User: The target is a cupin domain-containing protein from Actinomycetes: MTANLARMQKANFVDEDEYELITIGRITKRMVTLEGASALLVRFPVGASVTEDAVKTGILDTDMCPMPHVAYILQGSLGVRQRSGSEEEFSAGDLMMLPPEHEAWTVGDEDCVFIEFMRGTSDVYDYWPEH
The starting design is a 93-residue minibinder: GKIIVEVENPVQTEKVPRGGEEFELKNVIDVEVEEDGEYYKVKVTANLYRKDLGEKDYKLIRQYIKQKKVPKGQNETIKIKILGFVSVVKVKQ
Where do they meet?

Advisor: The binder's fifth strand pairs with a target strand: binder Ile61, Gln63 and Ile65 form backbone hydrogen bonds with target Gly25, Thr23 and Leu21. Alongside, binder Arg18 and Arg50 reach the target loop spanning Lys56 to Asp63. Every structure described here, and every gain, loss or tie, is computed rather than measured.

User: What does G19R do as a first step?

Advisor: G19R ranks lower than the start. Binder Gly19 sits in a loop with no lasting target contact, and the variant has no reliable pose, so contacts cannot explain the drop.

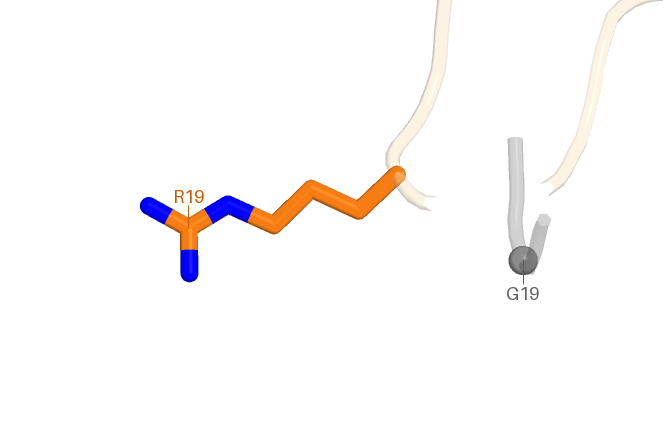
G19R overlaid on the parent pose, old residue gray and new orange; target residues, blue in close-ups, are too distant to appear. Throughout, dashed lines are the polar contacts of just the one model drawn; only those that persist from model to model count as bonds in the text.

User: And R18V?

Advisor: R18V is predicted to bind more weakly. Arg18, on the binder's second strand, hydrogen-bonds to the backbone of target Gly58 and Leu60 and rests against Gly58 and Asp61. Valine's side chain cannot form such bonds, a plausible cause, though the variant's placement is uncertain.

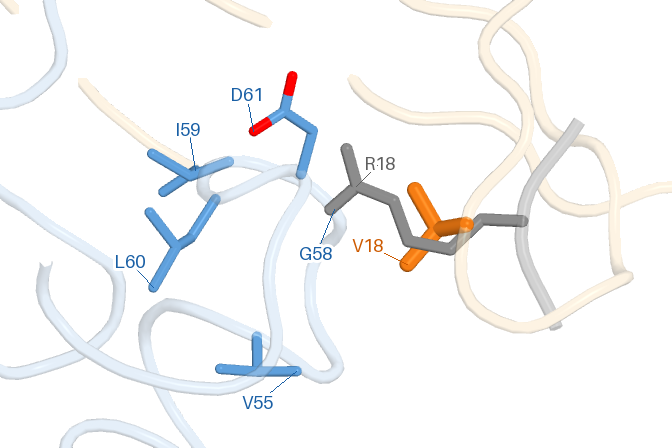
R18V overlaid on the parent pose, near target Gly58, Leu60 and Asp61.

User: What about R18V together with K66F?

Advisor: The calculation disfavors the pair. Besides removing Arg18, it replaces the binder's fifth-strand Lys66, which lies against the oppositely charged target Glu20. No dependable pose shows what phenylalanine does there.

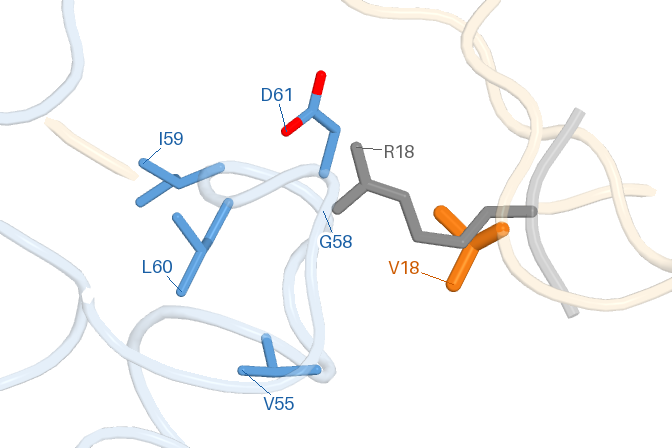
R18V from the double mutant, overlaid on the parent pose near target Gly58 to Asp61.

User: How do R50T and Q67G fare together?

Advisor: They rank lower. Binder Arg50, on the fourth strand, hydrogen-bonds to the backbone of target Lys56 and Thr57, while binder Gln67 bonds to target Asp17. The variant cannot be placed reliably, and either mutation could be responsible.

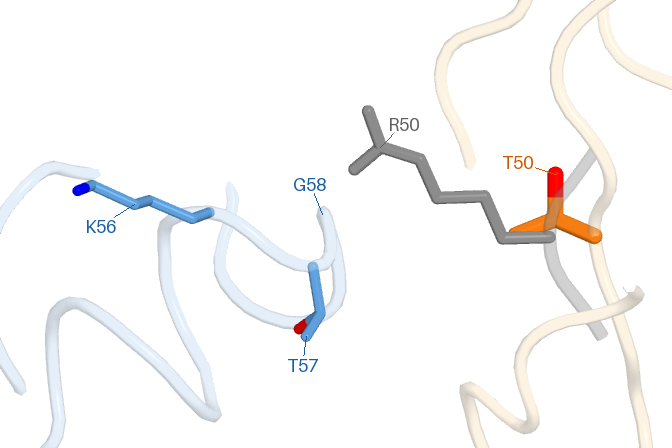
R50T overlaid on the parent pose, near target Lys56, Thr57 and Gly58.

User: What happens with R18S?

Advisor: Predicted binding weakens. The pose is unresolved, but serine, although polar, is probably too short to reach the target backbone as arginine does.

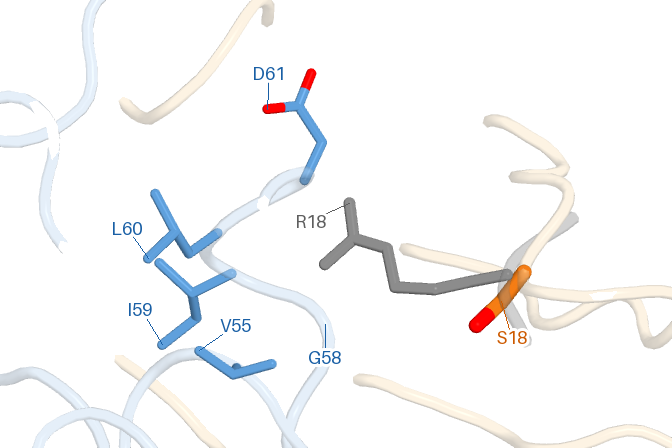
R18S overlaid on the parent pose, near target Gly58 to Asp61.

User: And R18P?

Advisor: R18P is disfavored, again without a trustworthy pose. Proline donates no hydrogen bonds and may also distort the binder's strand.

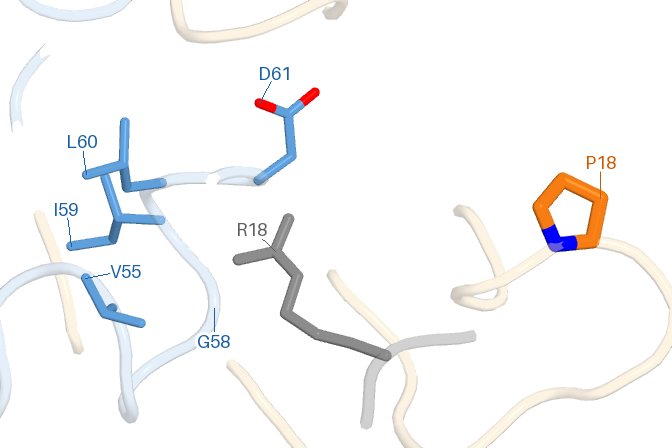
R18P overlaid on the parent pose, beside target Gly58 to Asp61.

User: What about an aromatic ring, R18F?

Advisor: R18F ranks lower, so the start remains the parent sequence. Its placement is unclear, but bulk apparently cannot replace arginine's charge and hydrogen bonds.

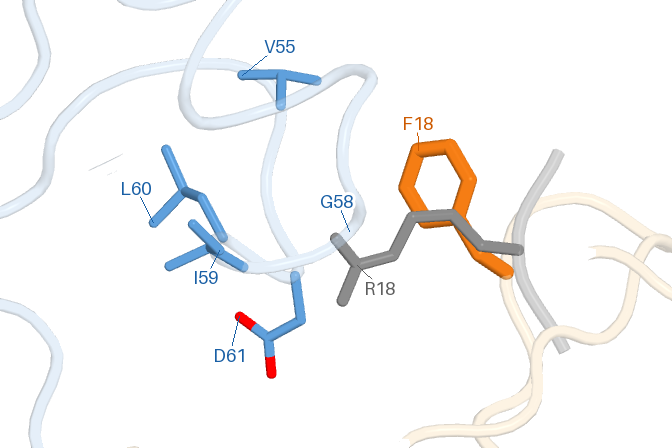
R18F overlaid on the parent pose, with target Gly58 to Asp61.

User: What does T77E do?

Advisor: T77E ranks higher and becomes the parent sequence. Neither threonine nor glutamate at this sixth-strand binder position keeps in touch with the target, so the contacts leave the gain unexplained.

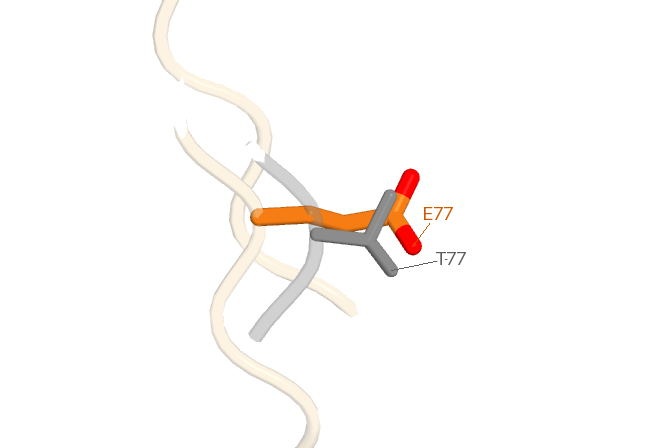
T77E, with no target residue near enough to draw.

User: How does G19R fare on this parent?

Advisor: It is predicted to bind far more weakly. Binder Gly19 has no stable contact to lose, and the variant has no credible pose to reveal a cause.

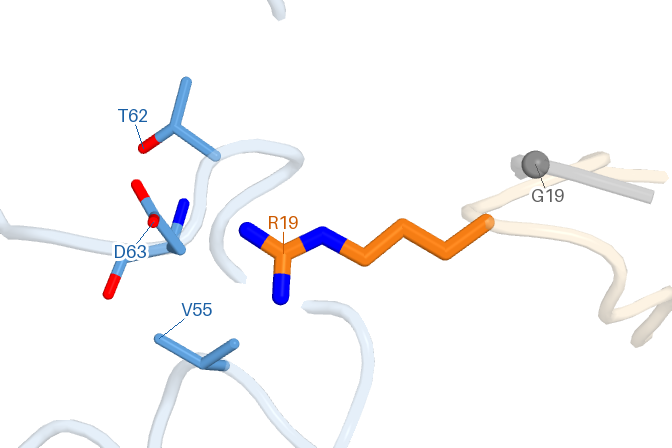
G19R with target Val55, Thr62 and Asp63.

User: And Q63D?

Advisor: Q63D ranks far lower, with no reliable pose. Binder Gln63 pairs with target Thr23 through its backbone. Aspartate suits strands poorly and adds negative charge near an acidic target, either of which might undermine that pairing.

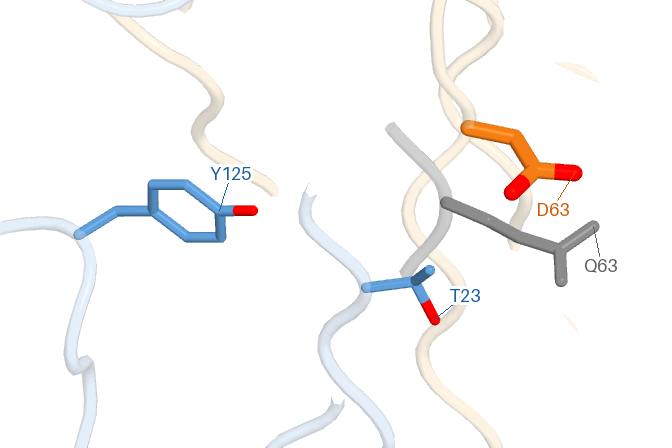
Q63D with target Thr23 and Tyr125.

User: What about its neighbor, R62M?

Advisor: R62M is predicted to bind far more tightly and is carried forward. In the parent's pairing strand, Arg62 touches only target Ile59; methionine nestles against target Ile24, Ile59, Tyr125 and Tyr127. Binder Leu83 also gains contact with target Ile59. A flexible, nonpolar side chain likely suits this hydrophobic patch better than a charge that is costly to bury.

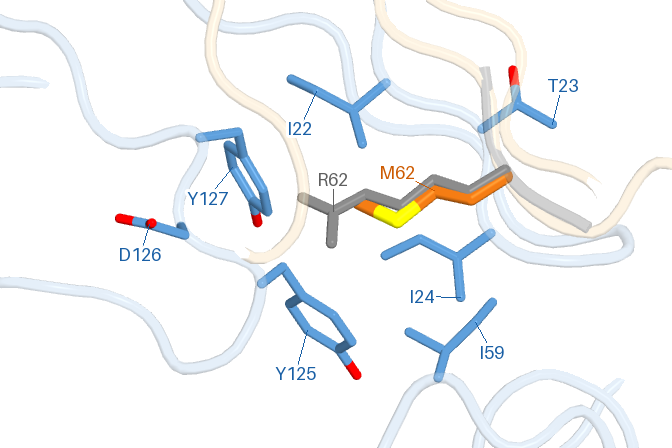
R62M with target Ile24, Ile59, Tyr125 and Tyr127.

User: What does R18I do now?

Advisor: The calculation strongly disfavors R18I. Here binder Arg18 hydrogen-bonds to the backbone of target Val55 and Leu60 and lies against Asp61. Isoleucine merely leans on target Gly58, apparently a poor exchange for those bonds.

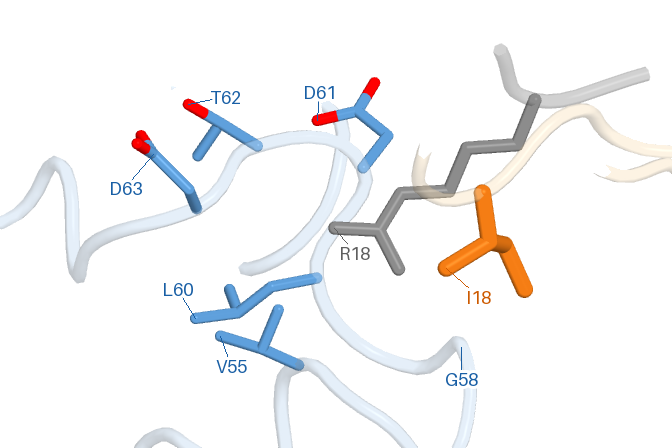
R18I with target Val55, Gly58, Leu60 and Asp61.

User: And L83E?

Advisor: L83E ranks lower. In a binder loop, Leu83 touches target Ile59; glutamate instead makes backbone-mediated hydrogen bonds with target Asp126, Tyr127 and Trp128. The pose shifts, and binder Arg18 and Arg50 lose their bonds to target Leu60 and Thr57, respectively, although Arg50 gains one to Gly58. Those losses, and repulsion from Asp126, may outweigh the new contacts.

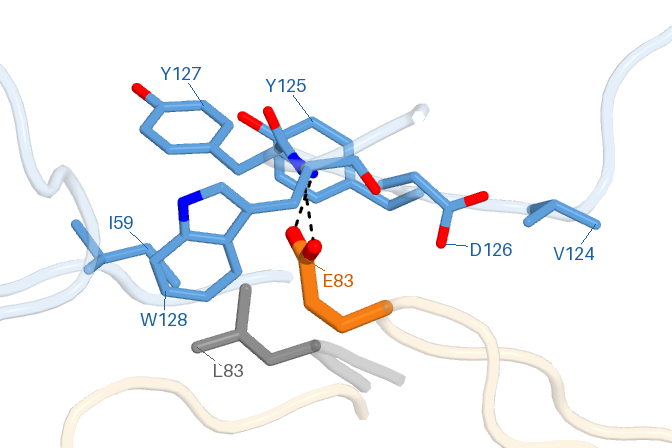
L83E with target Ile59, Asp126, Tyr127 and Trp128.

User: What happens with R50S?

Advisor: R50S ranks about level, and the parent sequence keeps Arg50. Serine retains a hydrogen bond to the backbone of target Thr57 but not Lys56, suggesting that arginine's full reach is dispensable here.

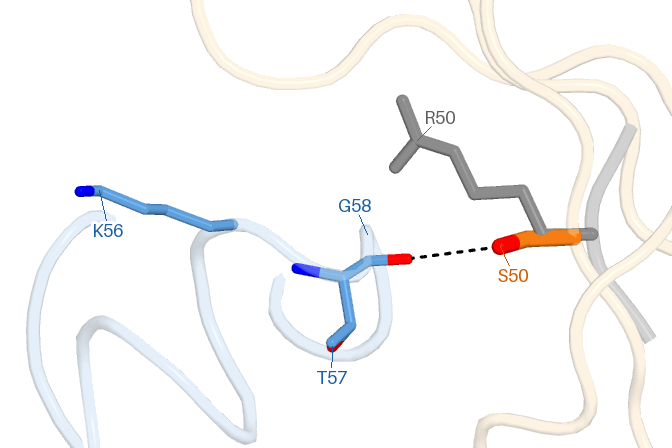
R50S with target Lys56, Thr57 and Gly58.

User: How about G19R combined with Y64R?

Advisor: The pair is favored, and both mutations join the parent sequence. Where glycine made no lasting contact, binder Arg19 lies against target Val55, Asp61, Thr62 and Asp63. On the pairing strand, Arg64 trades tyrosine's hydrogen bond to target Glu20 and contact with Tyr127 for salt bridges to Glu20 and Asp123, still touching Ile22. Binder Arg18 loses its bond to target Leu60, and binder Lys41 its salt bridge to target Asp17.

Positive charge plausibly suits both acidic neighborhoods. However, G19R alone ranks lower on earlier parents and Y64R is untested alone, so neither can take the credit.

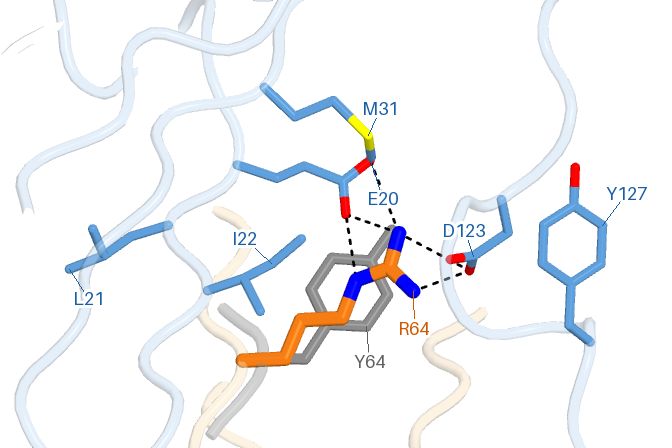
Y64R with target Glu20, Ile22, Asp123 and Tyr127.

User: What does P17K do?

Advisor: P17K is predicted to bind more tightly and is kept. At this second-strand position, both residues only graze target Asp61, but neighboring binder Arg18 gains a hydrogen bond to the backbone of target Ile59 while no longer packing against Gly58. Removing proline may let the strand adjust, or the added charge may help.

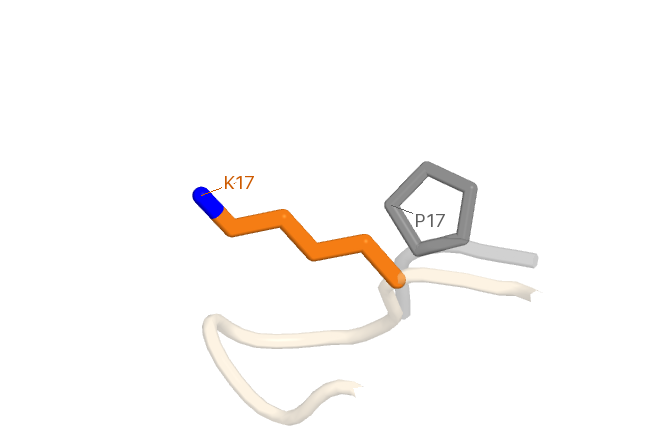
P17K, with no target residue near enough to draw.

User: And the reversal M62R?

Advisor: M62R ranks far lower. Arginine keeps methionine's contact with target Ile59 and bonds to the backbone of Tyr125, but loses Ile24. Despite new polar contacts elsewhere, binder Arg64, Lys81 and Leu83 part from target Ile22, Asp126 and Ile59, respectively. This supports the inference that the patch prefers a nonpolar partner.

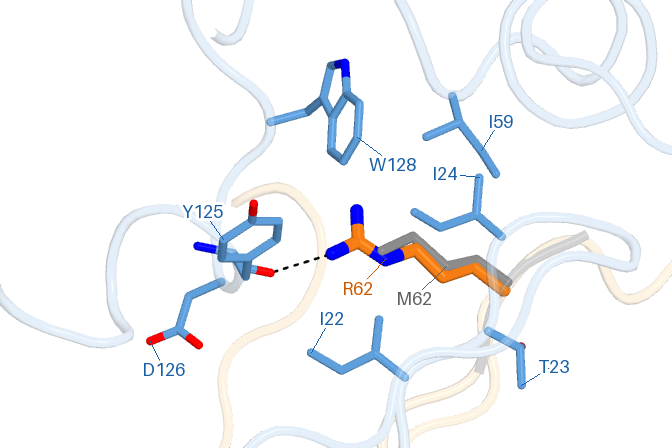
M62R with target Ile24, Ile59 and Tyr125.

User: What about L83G?

Advisor: Weaker binding is predicted. Binder Leu83 now rests on target Ile59 and Trp128, whereas glycine offers just a backbone hydrogen bond to target His131. Binder Met62 picks up contact with Trp128, seemingly too little to replace the leucine.

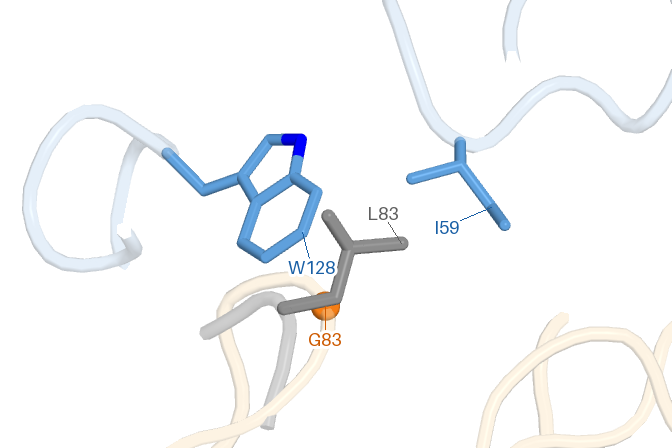
L83G with target Ile59 and Trp128.

User: How do R18M and I65L fare together?

Advisor: This step is disfavored. Binder Met18 touches target Asp61 and Trp128 but lacks arginine's bonds to the Gly58 and Ile59 backbone. Binder Leu65 keeps the strand pairing with target Leu21 but loses isoleucine's packing against it. Binder Arg19 also loses part of its hold on the target loop, while new contacts form at target Tyr125 and Trp128. The two mutations' effects cannot be separated.

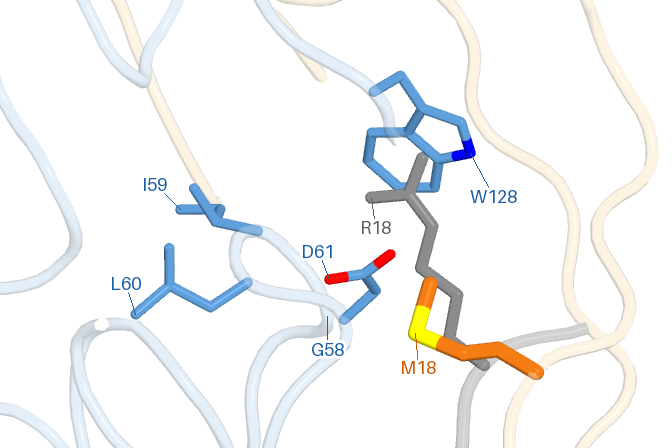
R18M with target Gly58, Ile59, Asp61 and Trp128.

User: Which design is best overall?

Advisor: It carries P17K, G19R, R62M, Y64R and T77E, ranks far higher than the start and has a confidently predicted interface: GKIIVEVENPVQTEKVKRRGEEFELKNVIDVEVEEDGEYYKVKVTANLYRKDLGEKDYKLIMQRIKQKKVPKGQNEEIKIKILGFVSVVKVKQ

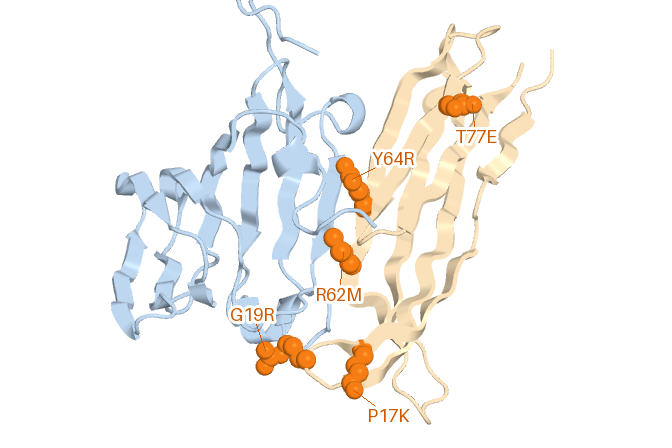
The final complex, target pale blue and binder pale orange, with side chains that differ from the start as orange spheres.

User: What does this target want from a binder?

Advisor: The predictions favor a binder strand whose positions 61, 63 and 65 pair with target Gly25, Thr23 and Leu21. Beside it they favor nonpolar side chains: binder Met62 against target Ile24 and Ile59, and binder Leu83 against target Ile59 and Trp128. Binder Arg18, hydrogen-bonding to the target loop's backbone, outranks every replacement tried, while position 50 tolerates serine.

Arginines at binder positions 19 and 64, near acidic target residues, are favored as a pair. Binder Lys17 and Glu77 also help, for less clear reasons. In the binder, the predictions argue against arginine at 62, aspartate at 63, glutamate or glycine at 83, and G19R by itself on the parents tested.